Student: The target is an SRPBCC domain-containing protein: MKELFKTDNHLEPILIVDYEINANCNSVYHAWTELEVFKKWFCPTGFSIVQAEMDLKVGGYFRIHMKSPEGEIYPTKGEYILLDKPNRLVYRDSWDDNRENNEPIITEIIFESLGNKTLMKVYSSFATEKQKENVLSLGITDGWKMFFENLNRVFKEQV

The starting binder is a nanobody: QVQLVESVGGLVQPGDSLRLSCAASGPGVDTYGFAWFRQVPGKEREFVSHIGWGGSTYYADSVEGRFTISRDSAKRTVYLQMNTLAPEDTAAYYCAAAPVLLWLPPGEDAYVSWGQGTLVTVSS

In silico complex, binder last:
Amino acid sequence: MKELFKTDNHLEPILIVDYEINANCNSVYHAWTELEVFKKWFCPTGFSIVQAEMDLKVGGYFRIHMKSPEGEIYPTKGEYILLDKPNRLVYRDSWDDNRENNEPIITEIIFESLGNKTLMKVYSSFATEKQKENVLSLGITDGWKMFFENLNRVFKEQV
Amino acid sequence: QVQLVESVGGLVQPGDSLRLSCAASGPGVDTYGFAWFRQVPGKEREFVSHIGWGGSTYYADSVEGRFTISRDSAKRTVYLQMNTLAPEDTAAYYCAAAPVLLWLPPGEDAYVSWGQGTLVTVSS
Repeated sequence: MKELFKTDNHLEPILIVDYEINANCNSVYHAWTELEVFKKWFCPTGFSIVQAEMDLKVGGYFRIHMKSPEGEIYPTKGEYILLDKPNRLVYRDSWDDNRENNEPIITEIIFESLGNKTLMKVYSSFATEKQKENVLSLGITDGWKMFFENLNRVFKEQV
Repeated sequence: QVQLVESVGGLVQPGDSLRLSCAASGPGVDTYGFAWFRQVPGKEREFVSHIGWGGSTYYADSVEGRFTISRDSAKRTVYLQMNTLAPEDTAAYYCAAAPVLLWLPPGEDAYVSWGQGTLVTVSS
């Protein structure tokens, strides 16, 4: 198991999503770590961002508060655990409020070079099997796919 | 807003099949995931099945292998094919829609739009 996973059963409560991005690793890492680029893709299609902040250091946070077309606010945040440019990024993903059941998900992204392209390997580690089942039943894998399609659009310069 | 309208349910006999449909309309409907829930009178509403934006599916243990959720994006319609129906499947069935996010509240709180519900009765 990778060192970023601190649960006692990383294999059971882990989800892996692989996705190919049409940009080199430095560019893809930059898109995760530069707020003005991050804002362009780290949001579902049709949502708007109403609040965005980034303090790019270990122990710092990014905050992306998204607004649905219906007006609902989804206040997310990530606490940076590891910044290993351009190979690896780890953050603790949670809600940016005081809600119940706000157990963080540990998100690790490994950026593997394919020359002019990058294979992103995204590992989501959950505190419990129940947390994993809950997010699976709500389509987290489709969520990542939508976000990463948006990321590819940034590099194709399509809007 | 996303609006959801379920098909008329029905009265069927044990072992029968029934297909429900849910017509979805409104801005952003093509980027949402959908689910079916059901509620027996006097009990809490329970999750039945979910289909995501990308076609991923998830089923409650009680219906897996018997029920199939699907969607037709061109018709903006979600279906629930219910096979091998039993009296315990008698309930009001609700279609629901949720945005596609990486992290959503658990359970019903993730769903922002709901249909009016349709009754399915399996005779005993």

How does it sit?

Tutor: All structures and outcomes here are computed, so statements about binding are predictions, not measurements. Numbering runs sequentially along each chain. The binder's CDR3 lays hydrophobic side chains against target residues including F47, Y74, W95, L138 and W144. CDR2 hydrogen-bonds to target S137 and D142, while CDR1 reaches target T45 and E70. Each mutant is compared with the reference, the best design so far.

Student: What does L101Q do in CDR3?

Tutor: It brings a large predicted loss. Leucine nestles against target P44, F47 and Y74, a nonpolar patch that probably suits an amide poorly. The mutant cannot be placed reliably.

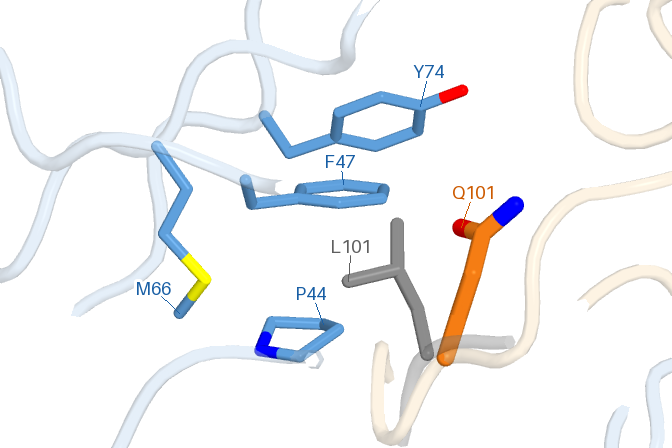
L101Q beside target P44, F47 and Y74, with the old side chain gray, the new one orange and target residues blue. In every panel, a dashed line is a polar contact in that particular model; some don't hold up in repeat predictions, and the text doesn't count them.

Student: And Y32N, in CDR1?

Tutor: That scores far below the reference. Tyrosine touches and hydrogen-bonds to target E70. Asparagine, perhaps too short, keeps no lasting target contact.

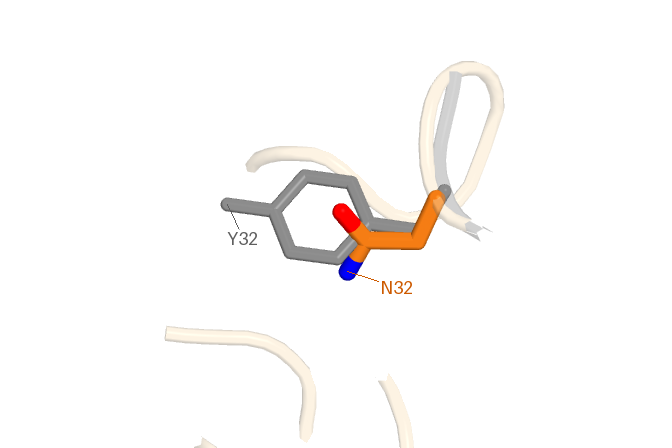
Y32N, with the old binder overlaid on the new pose and no target residue near enough to draw.

Student: What about P105R in CDR3?

Tutor: It is predicted to impair binding severely. Proline only grazes target W95, R99 and L138, so its value may lie in shaping the loop. The mutant's pose is uncertain.

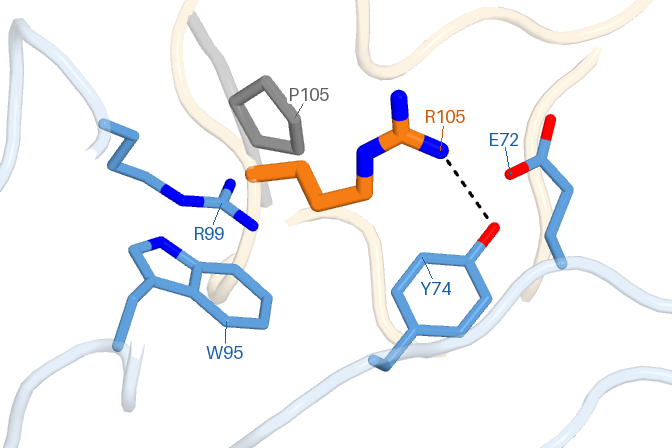
P105R near target Y74, W95 and R99.

Student: How does Y32W fare?

Tutor: Far below the reference, with no dependable pose. Tryptophan is aromatic too, but its bulk and missing hydroxyl may spoil the fit to target E70.

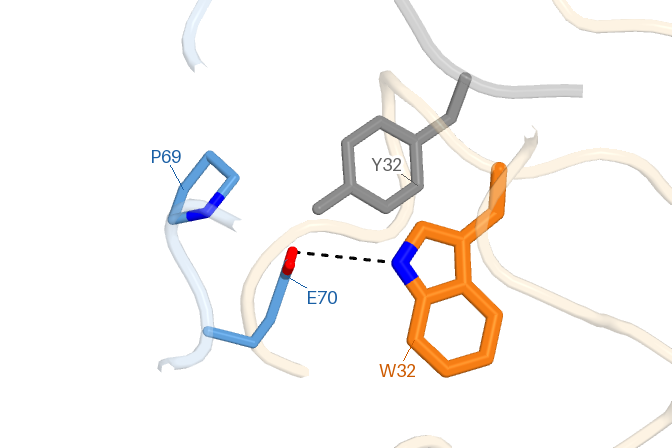
Y32W near target P69 and E70.

Student: And P106Q in CDR3?

Tutor: A large predicted loss, with the placement unresolved. Proline's faint contact with target N134 doesn't explain it, though loop stiffness might.

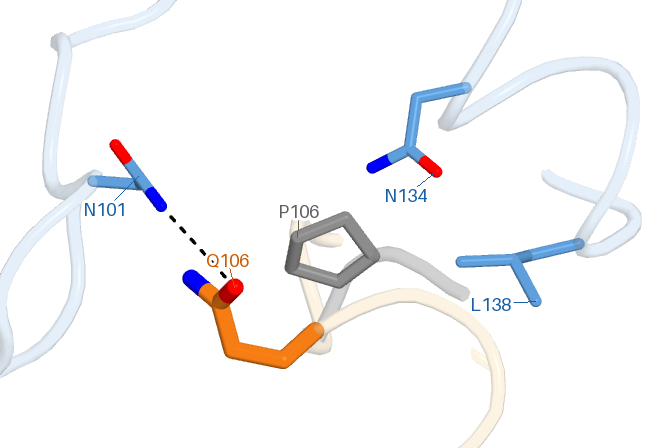
P106Q near target N101, N134 and L138.

Student: What happens with V100E in CDR3?

Tutor: It gives a predicted gain and becomes the reference. Valine touches target M146. The longer glutamate keeps that contact and reaches target D142, despite their like charges. Binder W53 also picks up target E149, while binder Y32 loses packing against target E70. The added contact may help, but the cause is unclear.

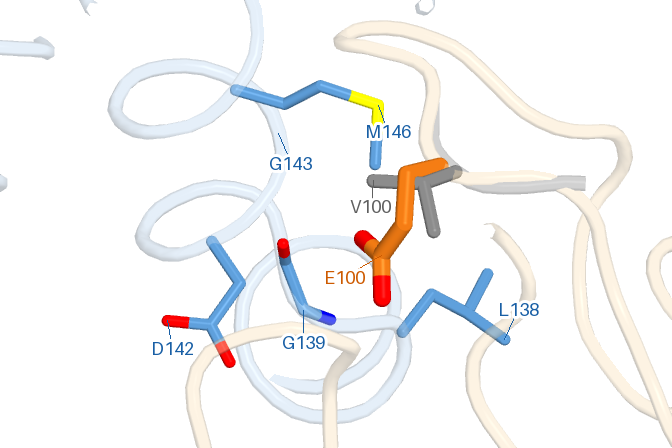
V100E near target D142, G143 and M146.

Student: And W103K, further along that loop?

Tutor: It is predicted to improve binding. Tryptophan lies against target D93, S94, W95 and I105. Lysine gives up I105 but forms a salt bridge with D93 and a hydrogen bond to the S94 backbone, suggesting this site rewards a complementary charge. Elsewhere, binder Y58 and E100 gain hydrogen bonds to the backbones of target L136 and G143, respectively. The reference now carries V100E/W103K.

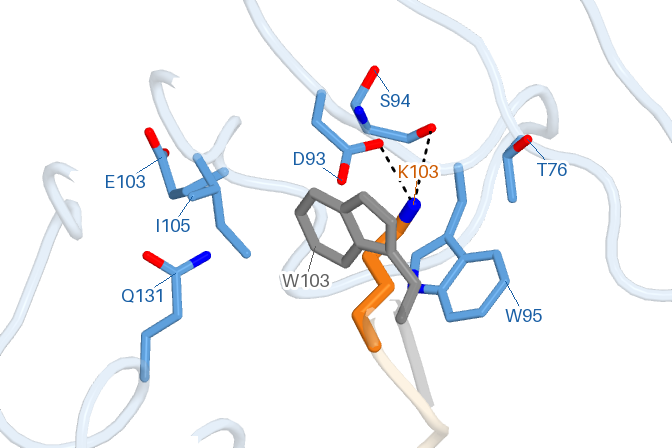
W103K near target D93, S94, W95 and I105.

Student: What does Y32D do on that background?

Tutor: The predicted loss is large, and the pose unreliable. Aspartate removes the ring and hydroxyl that meet target E70, and might also repel it.

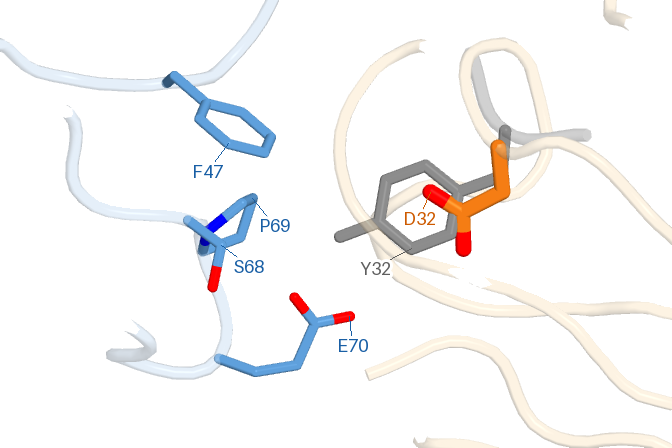
Y32D overlaid on the earlier design's pose, near target S68, P69 and E70.

Student: How about L102P in CDR3?

Tutor: It scores level with the reference, which keeps leucine. Proline loses target F42 but still meets G143, W144 and F147. New contacts from binder L101 and K103 may compensate.

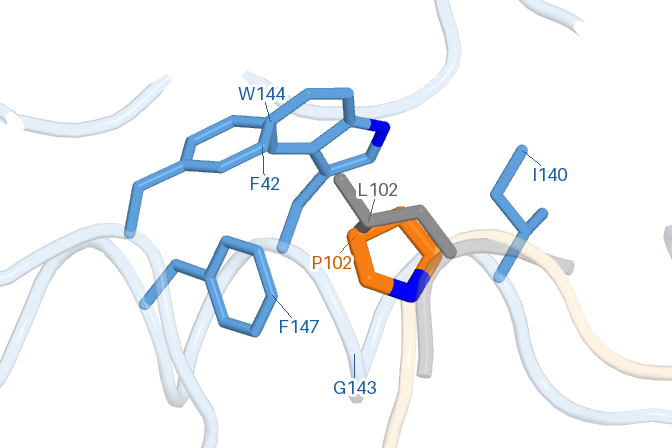
L102P near target F42, G143, W144 and F147.

Student: And Y58N in CDR2?

Tutor: That scores below the reference. Tyrosine rests on target L136 and S137 and hydrogen-bonds to the L136 backbone. Asparagine bonds to both backbones but loses the L136 packing, and binder E100 loses its bond to target G143. The ring's coverage seems worth more than another local hydrogen bond.

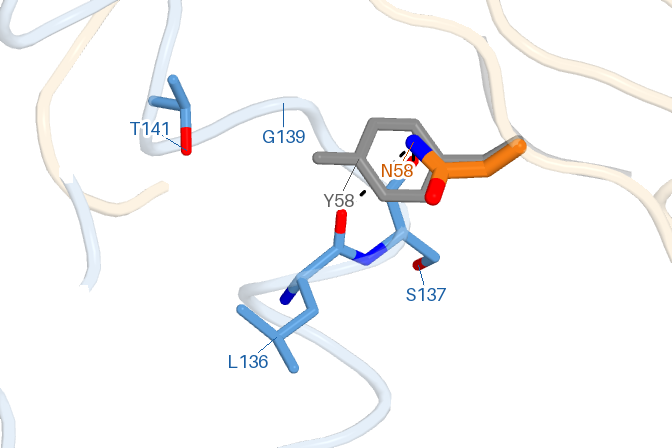
Y58N near target L136 and S137.

Student: What comes of L102G?

Tutor: A large predicted loss. Glycine makes a backbone hydrogen bond to target W144 but gives up all of leucine's packing in that aromatic pocket. Since proline is tolerated, some nonpolar filling appears to be what counts.

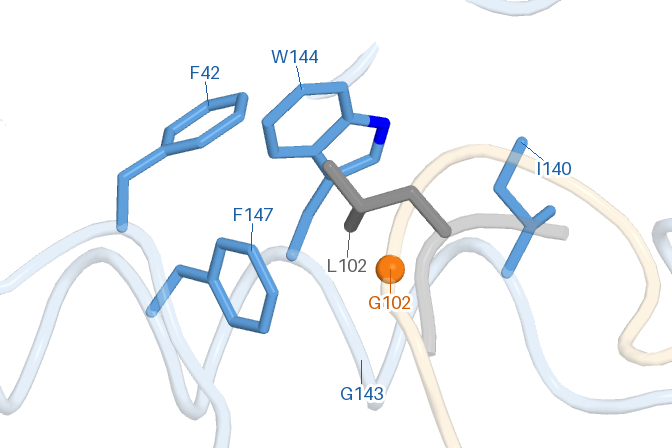
L102G near target F42, W144 and F147.

Student: And L104I in CDR3?

Tutor: It scores far below the reference. Both isomers touch target L138. Binder Y58 loses its hydrogen bond to target L136, while binder F47 and H50 gain contact with target S137. These shifts don't readily explain so large a drop.

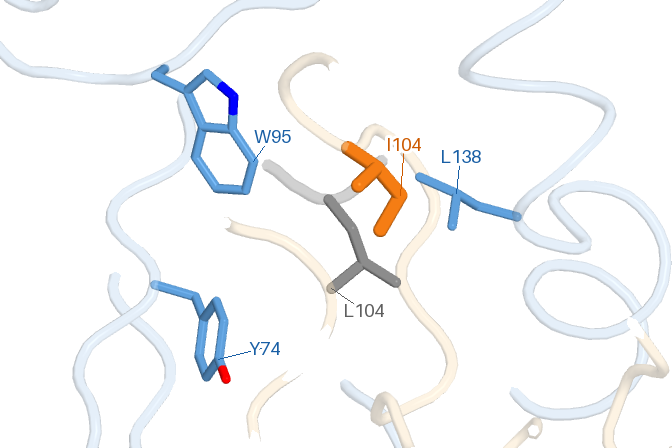
L104I near target Y74, W95 and L138.

Student: What about S56I in CDR2?

Tutor: It is predicted to impair binding greatly. Serine hydrogen-bonds to target D142 through both backbone and side chain. Isoleucine holds no steady contact, plausibly because its branched hydrocarbon cannot partner a carboxylate.

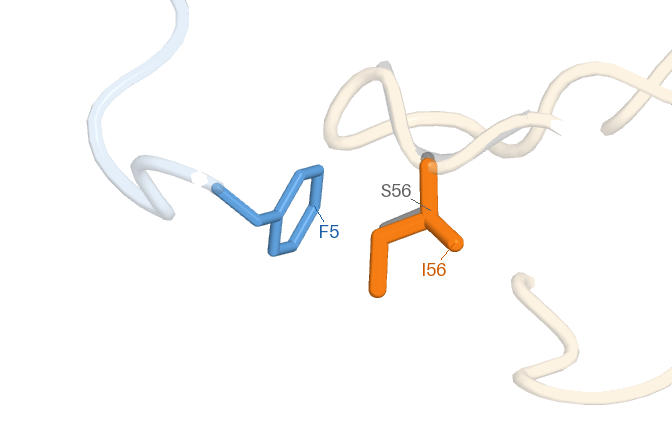
S56I, with the old binder overlaid on the new pose, near target F5.

Student: How does E100F compare?

Tutor: It falls far below the reference, without a trustworthy pose. Glutamate touches target M146 and hydrogen-bonds to the backbone of target G143. Valine fits here without that bond, so the ring may simply be too bulky.

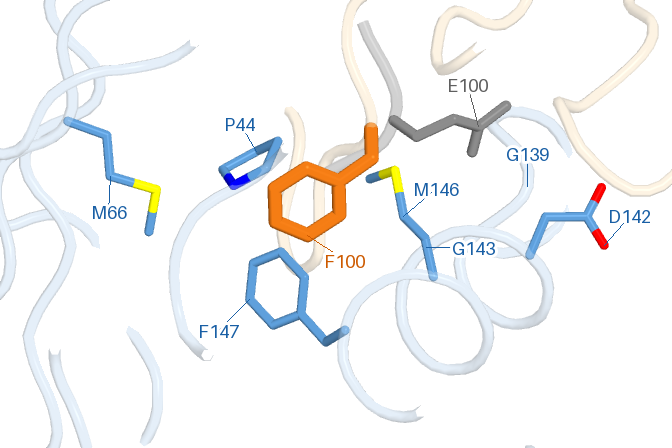
E100F near target D142, G143 and M146.

Student: And Y58L?

Tutor: A predicted loss. Leucine keeps target S137 but neither touches nor bonds to target L136, and binder H50 loses target L138. As with asparagine, the missing L136 packing may matter.

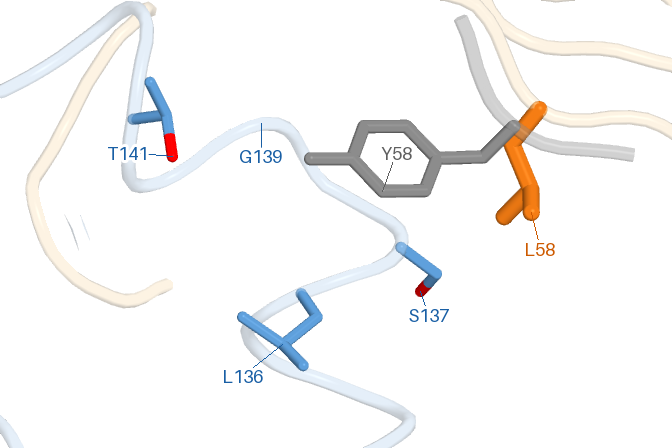
Y58L near target L136 and S137.

Student: What does P105H do?

Tutor: It brings a large predicted loss and no settled placement. In this reference, proline rests against target W95. Histidine, like arginine, may crowd the site or disturb the loop's shape.

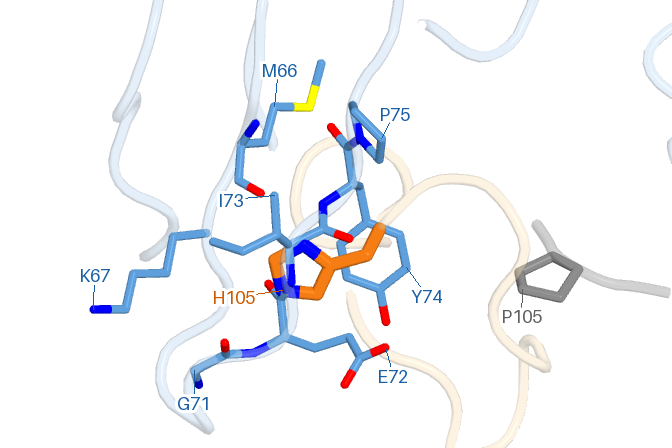
P105H overlaid on the earlier design's pose, near target E72, I73 and Y74.

Student: And S56N?

Tutor: Predicted binding is essentially unchanged, so serine stays. Asparagine preserves both kinds of hydrogen bond to target D142 and adds some packing there. Set beside isoleucine, this suggests that donating a hydrogen bond is what matters.

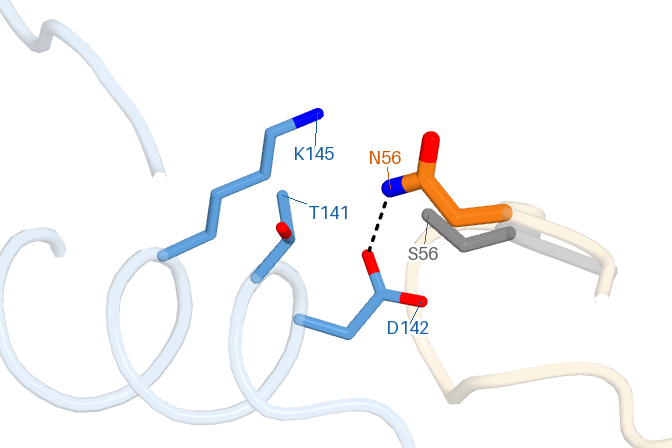
S56N near target T141, D142 and K145.

Student: Which design is best overall?

Tutor: V100E/W103K, which scores far above the start and has a confidently modelled interface: QVQLVESVGGLVQPGDSLRLSCAASGPGVDTYGFAWFRQVPGKEREFVSHIGWGGSTYYADSVEGRFTISRDSAKRTVYLQMNTLAPEDTAAYYCAAAPELLKLPPGEDAYVSWGQGTLVTVSS

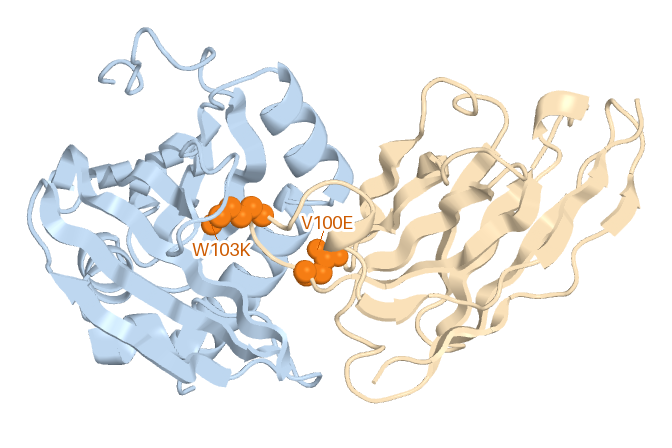
The final complex, with the target pale blue, the binder pale orange and the V100E/W103K side chains as orange spheres.

Student: So what does this target want from a binder?

Tutor: The predictions favor a CDR3 with a nonpolar center and well-placed polar neighbors. Binder P99 and L101 cover target F47 and Y74, while leucine or proline at 102 fills the pocket by target W144 and F147. On either side, binder E100 bonds to the backbone of target G143, and binder K103 pairs with target D93. Leucine is preferred to isoleucine at 104, against target L138, and the prolines at 105 and 106 are best kept.

Outside CDR3, they favor tyrosine at 32 for target E70, tyrosine at 58 for target L136 and S137, and a small hydrogen-bond donor, serine or asparagine, at 56 for target D142.

They argue against making binder position 101 polar, emptying 102, putting a bulky ring at 100, making 56 hydrophobic, or replacing either tyrosine, even with tryptophan at 32.